# Substitutions in a minibinder against a nitrate/nitrite response regulator

An arginine projects from a helix of the target, the nitrate/nitrite response regulator protein of Gammaproteobacteria, at a site that also offers loop backbone and aliphatic side chains. The binder is a helical minibinder of 69 residues.

Target sequence: MAILLKDMEPEDLLKALQQAAAGEMVLSEALTPVLAASLRANRATSDRDISQLTPRERDILKLIAQGLPNKMIARRLDITESTVKVHVKHMLKKMKLKSRVEAAVWVHQERIF

Starting binder sequence: DIIAFFRQAYLFGRLAAEDAEDLGTEEARRNALYFMSEMLRMMRRYLGSREIRRYYREMRRMFRRVLNQ

The two are predicted to dock like this:
């Protein structure tokens, strides 16, 4: 549904594009305003505590926020894709997040890392 | 740099496609299809760039994969 992107003014999108053109922005910083508008993230922020994650779950969250797919995460951490999927599910549950996209948005909006 | 923007859009599209496959929810599928369709539409204005053509083809492949689930 195209309605979510309609709420973002064209000049705000152009500014996000221009900021990404500065060349060193992390993946979701340039897109976070667009994705947040698309998700209509009006949720009350729960008190998410990253210390509840295991070290491996935190590593995976970092890599998700960088935009890596399961296969590249598995290669980077020298584990299987199936193991990555299990860690992602546990991390999402512990942080009360619904998706990798929501996790990436959360990391960047709150500057978790 | 518009090329860097669409590289980042491609990477987010990939994350969204992973969610559609792993979670299997209609919400994840709908969000992935919506995001990718909007980015594909924007990229079509810049297909003079070889790198943006590459991101376009890759994102279109992911879009079709999610659509056909």
């Amino acid at each position: 549904m195209a309605i979510l992107l309609k709420d973002m003014e064209p000049e705000d999108l152009l500014k996000a594009l221009q900021q990404a053109a500065a060349g060193e922005m992390v993946l979701s910083e340039a897109l976070t305003p667009v994705l947040a508008a698309s998700l209509r993230a009006n949720r009350a922020t729960s008190d998410r505590d990253i210390s509840q994650l295991t070290p491996r779950e935190r590593d995976i969250l970092k890599l998700i926020a960088q935009g890596l797919p399961n296969k590249m995460i598995a290669r980077r951490l020298d584990i299987t894709e199936s193991t990555v999927k299990v860690h992602v599910k546990h991390m999402l549950k512990k942080m009360k997040l619904k998706s990798r996209v929501e996790a990436a948005v959360w990391v960047h909006q709150e500057r978790i890392f | 740099d518009i090329i860097a923007f669409f590289r980042q859009a491609y990477l987010f599209g990939r994350l969204a496609a992973e969610d559609a496959e792993d979670l299997g929810t209609e919400e994840a599928r709908r969000n992935a299809l919506y995001f990718m369709s909007e980015m594909l539409r924007m990229m079509r204005r810049y297909l003079g760039s070889r790198e943006i053509r590459r991101y376009y083809r890759e994102m279109r492949r992911m879009f079709r994969r999610v659509l056909n689930q």

All structures and effects on binding described here come from computational prediction, and none has been measured.

In the starting complex, that arginine, target R100, meets L15, E18, D19 and D22 of the binder's first helix. Binder I2, F5 and F12, together with F35 and M42 of the second helix, lie against target leucines. Each design is made from the running best and compared with it. Substitutions always refer to the binder.

## D1S

Computationally, the binder carrying D1S binds more favorably than the starting design. In the binder's N-terminal loop, D1 forms a backbone-to-backbone hydrogen bond with target A21, whereas S1 only grazes target A20. Binder Q8 also loses its contact with target L27. Serine removes a negative charge, but the contacts do not explain the gain. D1S is carried forward.

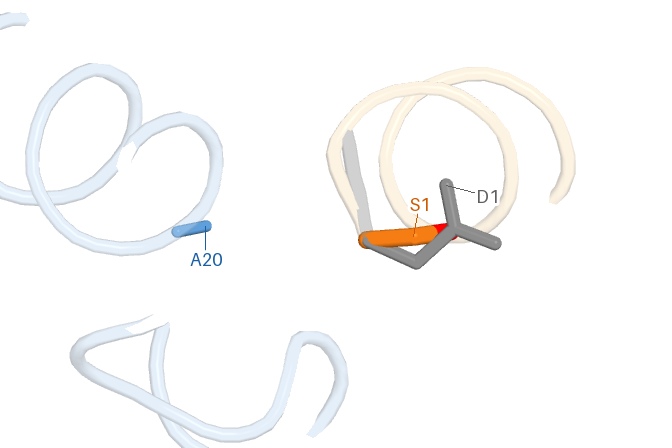
D1S beside target A20, with the old binder laid onto the new pose; in all close-ups the old side chain is gray, the new one orange and target residues blue. Dashes in these pictures mark polar contacts in a single prediction; the text follows the consensus of the predictions, so the two can differ.

## Y34F

The Y34F variant is predicted to bind about as well as the running best. In the second helix, Y34 has only marginal contact with target M1 and L5, while F34 rests against target L4 and L5. Removing the hydroxyl suits these nonpolar neighbors, yet the closer contact brings no evident benefit. Y34 is retained.

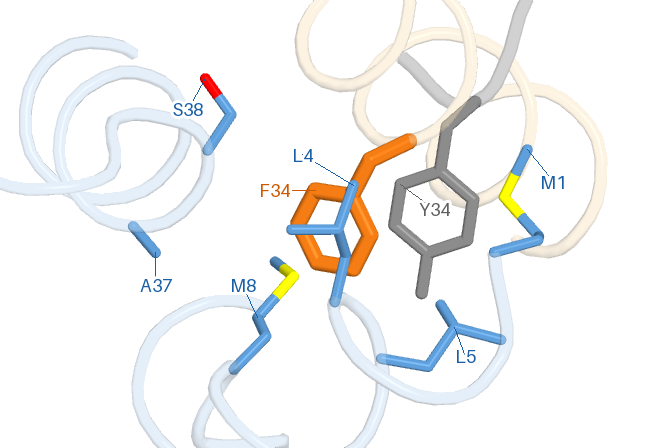
Y34F with target M1, L4, L5, M8, A37 and S38.

## S1Q

For this binder, S1Q is modelled as roughly binding-neutral. The light contact of S1 with target A20 disappears and Q1 finds no lasting partner, although binder D22 gains a hydrogen bond to target N70. A longer neutral side chain appears to add little at this terminus, and S1 stays.

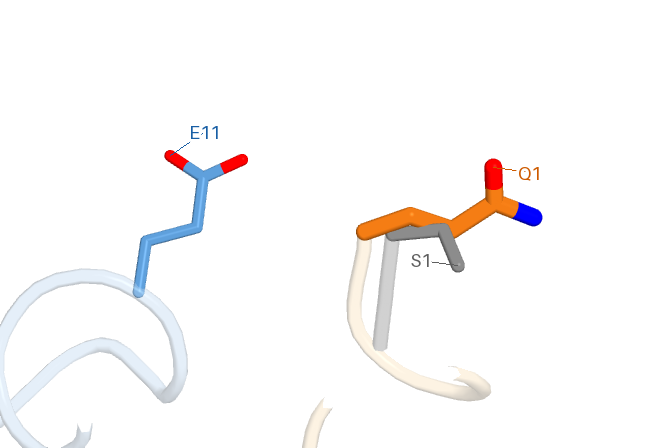
S1Q with target E11, the old binder laid onto the new pose.

## D19K

Once D19K is in the sequence, affinity is expected to be far lower. D19, in the first helix, sits against target S99 and R100, forms a salt bridge with R100 and hydrogen-bonds to the backbone of R100 and V101. The lysine variant cannot be placed on the target with confidence. Lysine cannot accept hydrogen bonds from backbone amides and would bring positive charge beside the arginine, which probably accounts for the loss. D19 is kept.

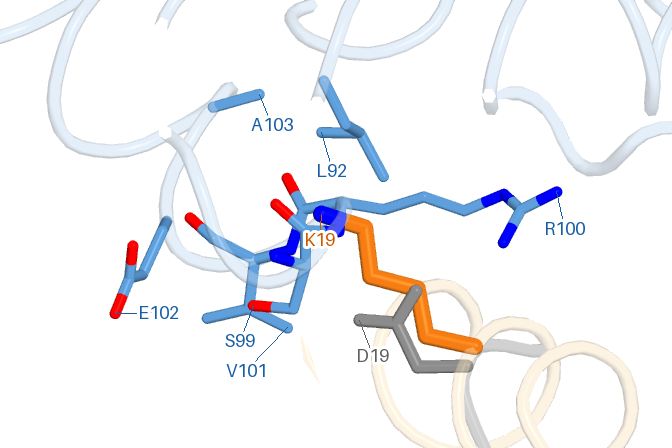
D19K laid onto the earlier design's pose, with target L92 and S99 through A103.

## D19W

The binder carrying D19W is computed to bind far less favorably than the running best. Again no reliable binding arrangement emerges. Tryptophan is uncharged, so repulsion alone cannot explain the sensitivity of this position. More likely, the site beside target R100 and V101 needs the compact carboxylate that both replacements remove. The running best is unchanged.

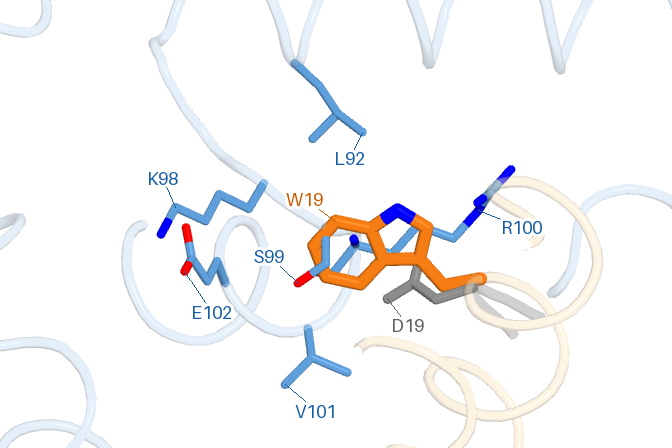
D19W laid onto the earlier design's pose, with target L92 and K98 through E102.

## A16V

The A16V variant is predicted to be a much weaker binder than the running best. A16 lies about one helical turn from binder D19 and just reaches target V101; with valine, the position of the binder becomes uncertain. A β-branched side chain may crowd this close approach, and it also favors helices less than alanine does. A16 is retained.

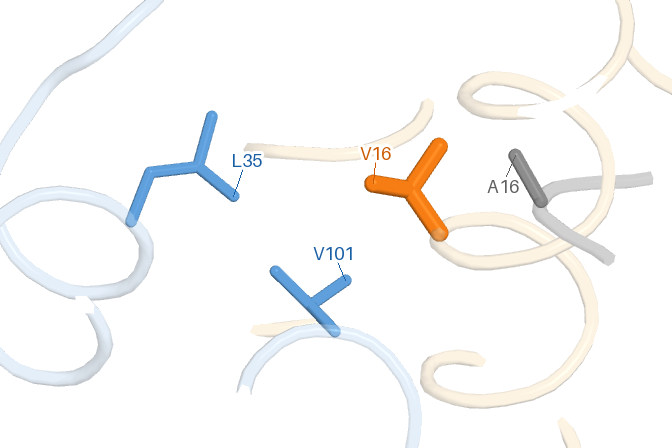
A16V with target L35 and V101.

## I2M, F5L and M42W

For this binder, I2M, F5L and M42W together are predicted to help binding. Early in the first helix, I2 contacts target L17, whereas M2 has no consistent partner. Binder position 5 moves from target L17 and L31 to A30. In the second helix, M42 contacts target L13, while the larger W42 lies against target L31 and V34.

The pose shifts. Binder F35 reaches target V101, binder E18 exchanges its hydrogen bond to target N70 for a salt bridge with R100, and binder D22 gains a hydrogen bond to that same asparagine. Binder F12 loses target V105. The broad indole plausibly suits the aliphatic surface, but this design cannot apportion the credit. All three substitutions are carried forward.

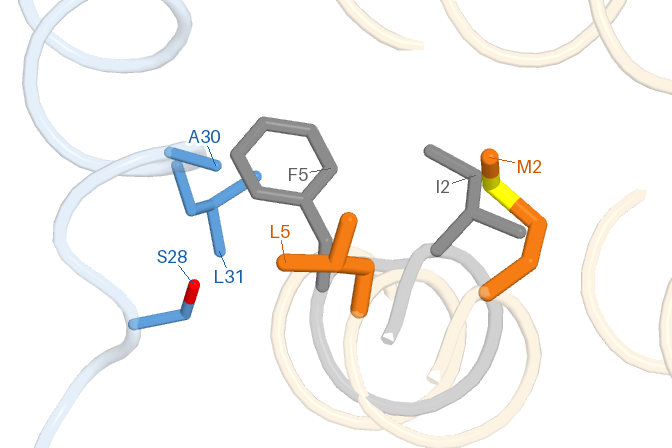
F5L and I2M with target S28, A30 and L31, the old binder laid onto the new pose.

## F35Y

With F35Y in the sequence, predicted affinity is lower. F35, in the second helix, nestles among target L35, S38 and V101, whereas Y35 only skims target L31 and V34 in a shifted pose. Binder F12 loses target A104, and binder E18 loses its salt bridge. New hydrogen bonds from binder R14 and E18 and a new contact from binder N31 do not compensate. The added hydroxyl is probably hard to accommodate on this largely nonpolar patch, and F35 stays.

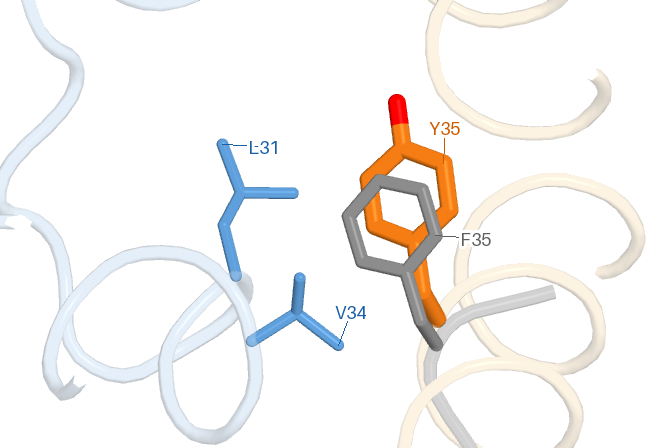
F35Y with target L31 and V34, the old binder laid onto the new pose.

## F12L, D19E and Y34E

Computationally, the binder carrying F12L, D19E and Y34E binds much less favorably than the running best. F12, in the first helix, spans target L27, L35, G67 and A104, while the smaller L12 reaches M25 and L35 in a shifted pose. Binder E19 keeps the hydrogen bond to the backbone of target R100 but loses the salt bridge and the bond to V101. Binder Y34, which in the running best lies along target S38, L39 and R40, gives way to a glutamate without a stable contact.

The changes at position 19 suggest that side-chain length matters as well as charge, although any of the substitutions could contribute to the loss. None is kept.

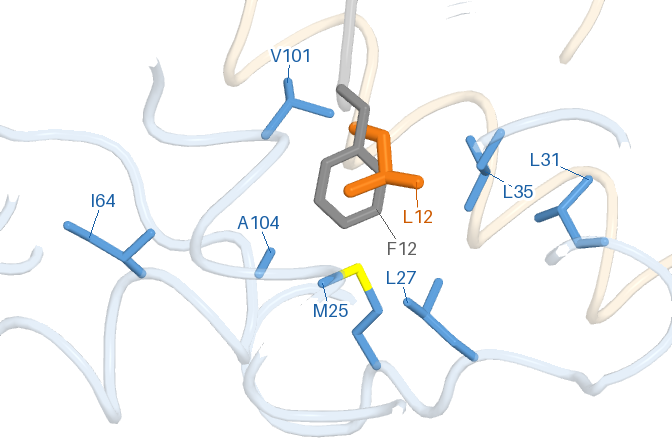
F12L with target M25, L27, L31, L35, I64, V101 and A104.

## D19R, Y34Q and R65Y

The variant with D19R, Y34Q and R65Y is modelled as a far weaker binder than the running best. Its placement is too uncertain for new contacts to be assigned. It gives up the D19 carboxylate and the Y34 ring, both of which engage the target, while R65 in the binder's third helix has no regular contact to lose. D19R is the likeliest cause by analogy with D19K, but it is not tested alone. The set is discarded.

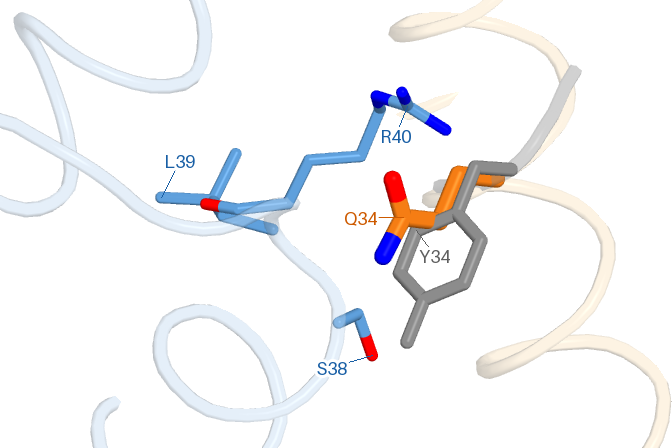
Y34Q laid onto the earlier design's pose, with target S38, L39 and R40.

## Y34R, E38V and E58I

For this binder, the combination of Y34R, E38V and E58I is predicted to hinder binding. Binder R34 leaves the target S38–R40 stretch and only brushes A37. One turn along the second helix, position 38 exchanges target S38 for target L5. Position 58, in the third helix, makes no persistent contact with either side chain.

As the pose shifts, binder R14 and E18 gain hydrogen bonds, but E18 loses its salt bridge and binder F35 loses target V101. Poorer seating of the second helix is a reasonable inference, with no single substitution identified as the cause. The running best stands.

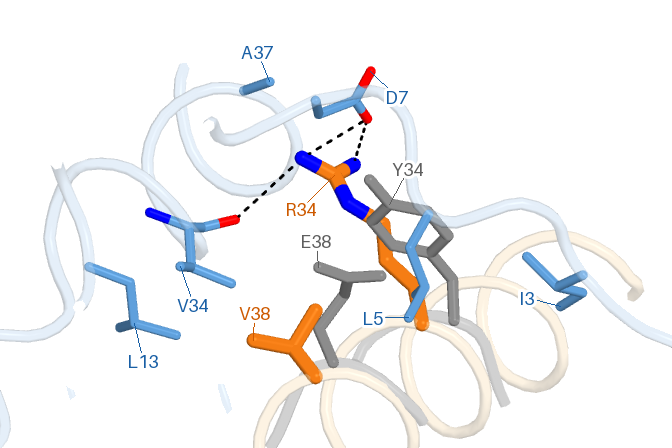
Y34R and E38V with target I3, L5, D7, L13, V34 and A37, the old binder laid onto the new pose.

## L5F

Once L5F restores the starting phenylalanine, affinity is expected to be lower. Binder L5 touches target A30, and F5 adds target L17 and L31. However, the pose shifts, separating binder F12 from target A104 and binder F35 from target V101, even as binder R14 gains a hydrogen bond to the backbone of target G67. The ring seems to make local contacts at the expense of packing elsewhere. This reversal isolates a preference for leucine in the present background, and binder L5 stays.

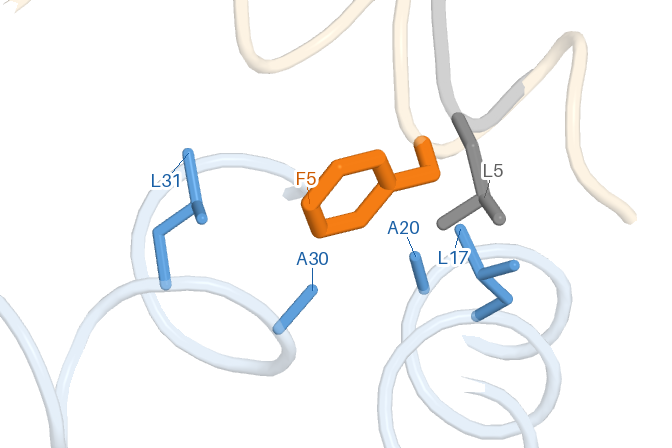
L5F with target L17, A20, A30 and L31, the old binder laid onto the new pose.

## L5F, E18Q and Y34R

The binder carrying L5F, E18Q and Y34R is computed to bind comparably to the running best. It adopts a different pose, with binder F5 against target L13 and L17 and binder R34 just reaching target A20 and G23. In the first helix, Q18 keeps contact with target N70 and R100 and a hydrogen bond to the N70 backbone, but loses P69 and the salt bridge.

L5F is unfavorable alone, so its cost apparently depends on the accompanying residues and the pose. The compensation cannot be assigned to either of the other substitutions. None is adopted.

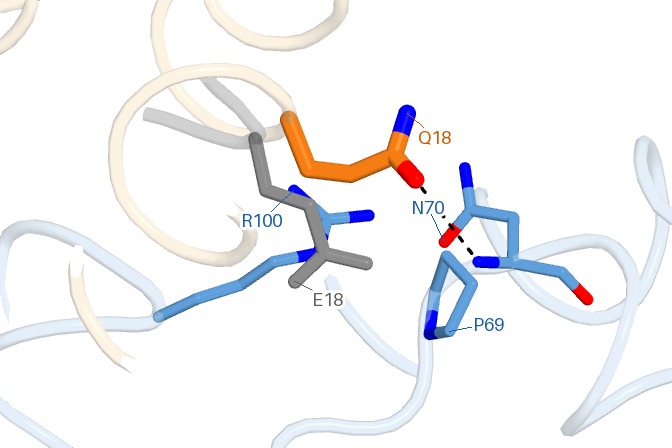
E18Q with target P69, N70 and R100, the old binder laid onto the new pose.

## F35E

The F35E variant is predicted to be a much weaker binder than the running best. The ring that contacts target L35, S38 and V101 is gone, and no dependable model of the complex results. Burying a carboxylate among these residues would carry a high desolvation cost. Together with F35Y, this suggests that position 35 needs a nonpolar side chain. F35 is retained.

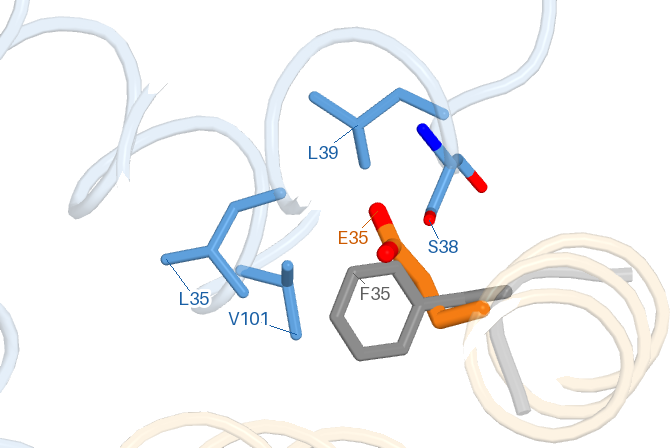
F35E laid onto the earlier design's pose, with target L35, S38, L39 and V101.

## Q8T

For this binder, Q8T is predicted to help binding. Q8, in the first helix, hydrogen-bonds to the backbone of target V26 and S28 and touches L27, whereas T8 simply rests against target M25. In the shifted pose, binder R14 gains a hydrogen bond to the backbone of target G67, and binder E18 trades its salt bridge for a hydrogen bond to target N70.

Those same polar changes also accompany F35Y, so they are unlikely to explain the gain alone. The shorter side chain may let the helix settle better against the target loop. Q8T is carried forward.

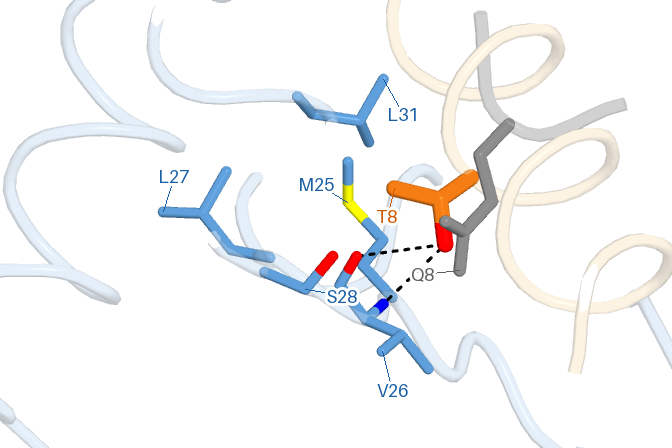
Q8T with target M25, V26, L27, S28 and L31.

## L11M

With L11M in the sequence, computed affinity is far lower. L11, in the first helix, makes glancing contact with target Q66 and G67, and M11 sits more firmly on Q66. The pose shifts, bringing binder L5, Y34 and M39 against target L17, L5 and L13, respectively, while binder F35 loses target V101. That loss may matter, but the contacts do not readily account for so large an effect. L11 stays.

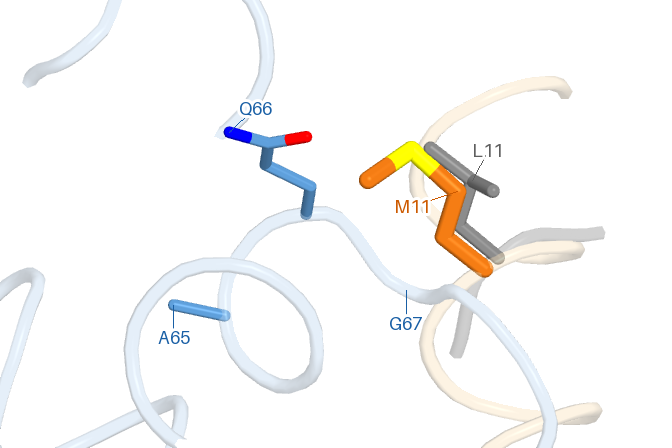
L11M with target A65, Q66 and G67, the old binder laid onto the new pose.

## Y55H

Computationally, the binder carrying Y55H binds far less favorably than the running best. Neither side chain at this third-helix position holds a contact with the target, so the interface offers no direct explanation. The pose does shift, and one possibility is that tyrosine supports the packing of the binder's own helices. Y55 is kept.

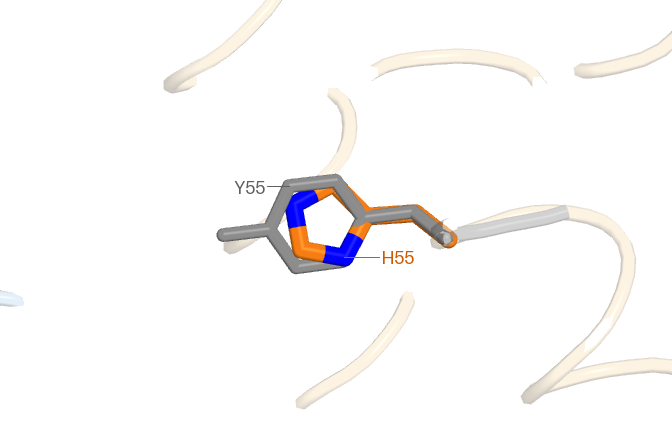
Y55H, with the old binder laid onto the new pose and no target residue near enough to draw.

## E18Y

The E18Y variant is modelled as a much weaker binder than the running best. Like E18, Y18 contacts target P69, N70 and R100, although its hydrogen bond now goes to the N70 backbone. The larger changes are at its neighbors: binder D19 loses its salt bridge with target R100, and binder D22 loses its packing against that arginine and its hydrogen bond to target N70.

The bulky ring probably disturbs this polar network in a way that the similarly sized glutamine of E18Q need not. In the shifted pose, new contacts from binder S1, L5 and E27 do not make up the difference. E18 is retained.

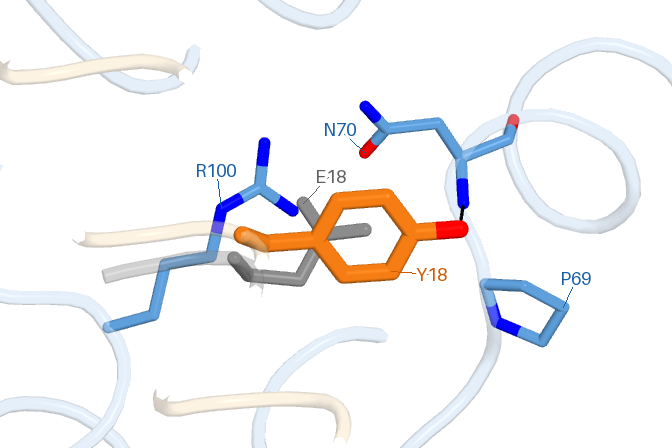
E18Y with target P69, N70 and R100, the old binder laid onto the new pose.

## N31Y

For this binder, N31Y is predicted to hinder binding severely. N31, in the second helix, has no sustained target contact, and Y31 only just reaches target V101. The pose shifts, and although binder L11 gains contact with target G67, binder D22 loses its hydrogen bond to target N70 and its packing and salt bridge with target K85. The added bulk may displace the binder enough to loosen that end of the interface. N31 stays.

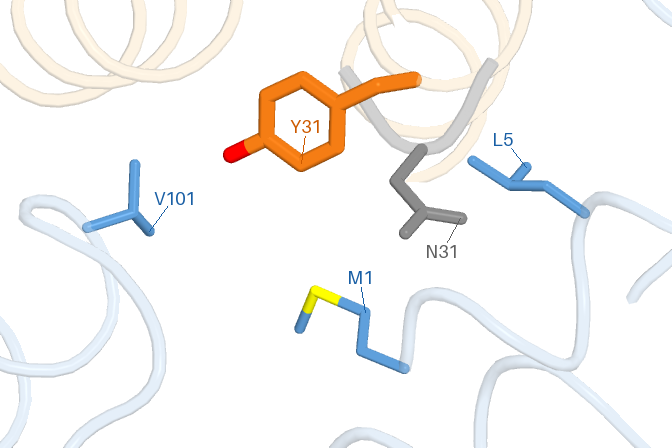
N31Y with target M1, L5 and V101, the old binder laid onto the new pose.

## Final design

The best design of the series carries D1S, I2M, F5L, Q8T and M42W. It is predicted to bind far better than the starting design, and its interface is modelled with confidence.

Final binder sequence: SMIALFRTAYLFGRLAAEDAEDLGTEEARRNALYFMSEMLRWMRRYLGSREIRRYYREMRRMFRRVLNQ

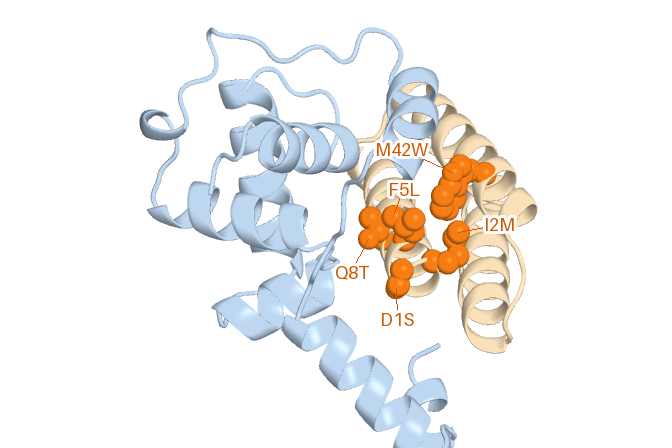
The whole final complex, with the target pale blue, the binder pale orange and side chains that differ from the start as orange spheres.

## What the target favors

The predictions favor an acidic patch on the binder's first helix, facing target R100. Aspartate at position 19 is the clearest preference: it pairs with the arginine and hydrogen-bonds to the backbone of target R100 and V101, and every design that replaces it fares far worse. Binder D22 extends the network to target N70, K85 and K89. Position 18 suits glutamate, with glutamine tolerated in one combination. Alongside, binder R14 bonds to the backbone of target G67, and binder L15 lies against target I64, G67 and R100. The roles of positions 14, 15 and 22 rest on modelled contacts alone.

Next to this patch, the predictions favor nonpolar packing. Binder F12 covers target L27, A104 and V105, binder F35 meets target L35 and V101, and binder M39 and W42 share target L31. Against the target loop at M25 and V26, the smaller leucine and threonine are preferred to phenylalanine and glutamine at binder positions 5 and 8. At position 1, neutral serine is favored over aspartate.

The changes to avoid are positive charge or bulk at binder position 19, a hydroxyl or carboxylate at 35, valine at 16 and tyrosine at 18 or 31. Binder L11 and Y55 are also best retained, despite little or no direct contact. Added contacts at the periphery often accompany weaker predicted binding, so a substitution is best judged by whether it preserves both the network around target R100 and the packing beside it.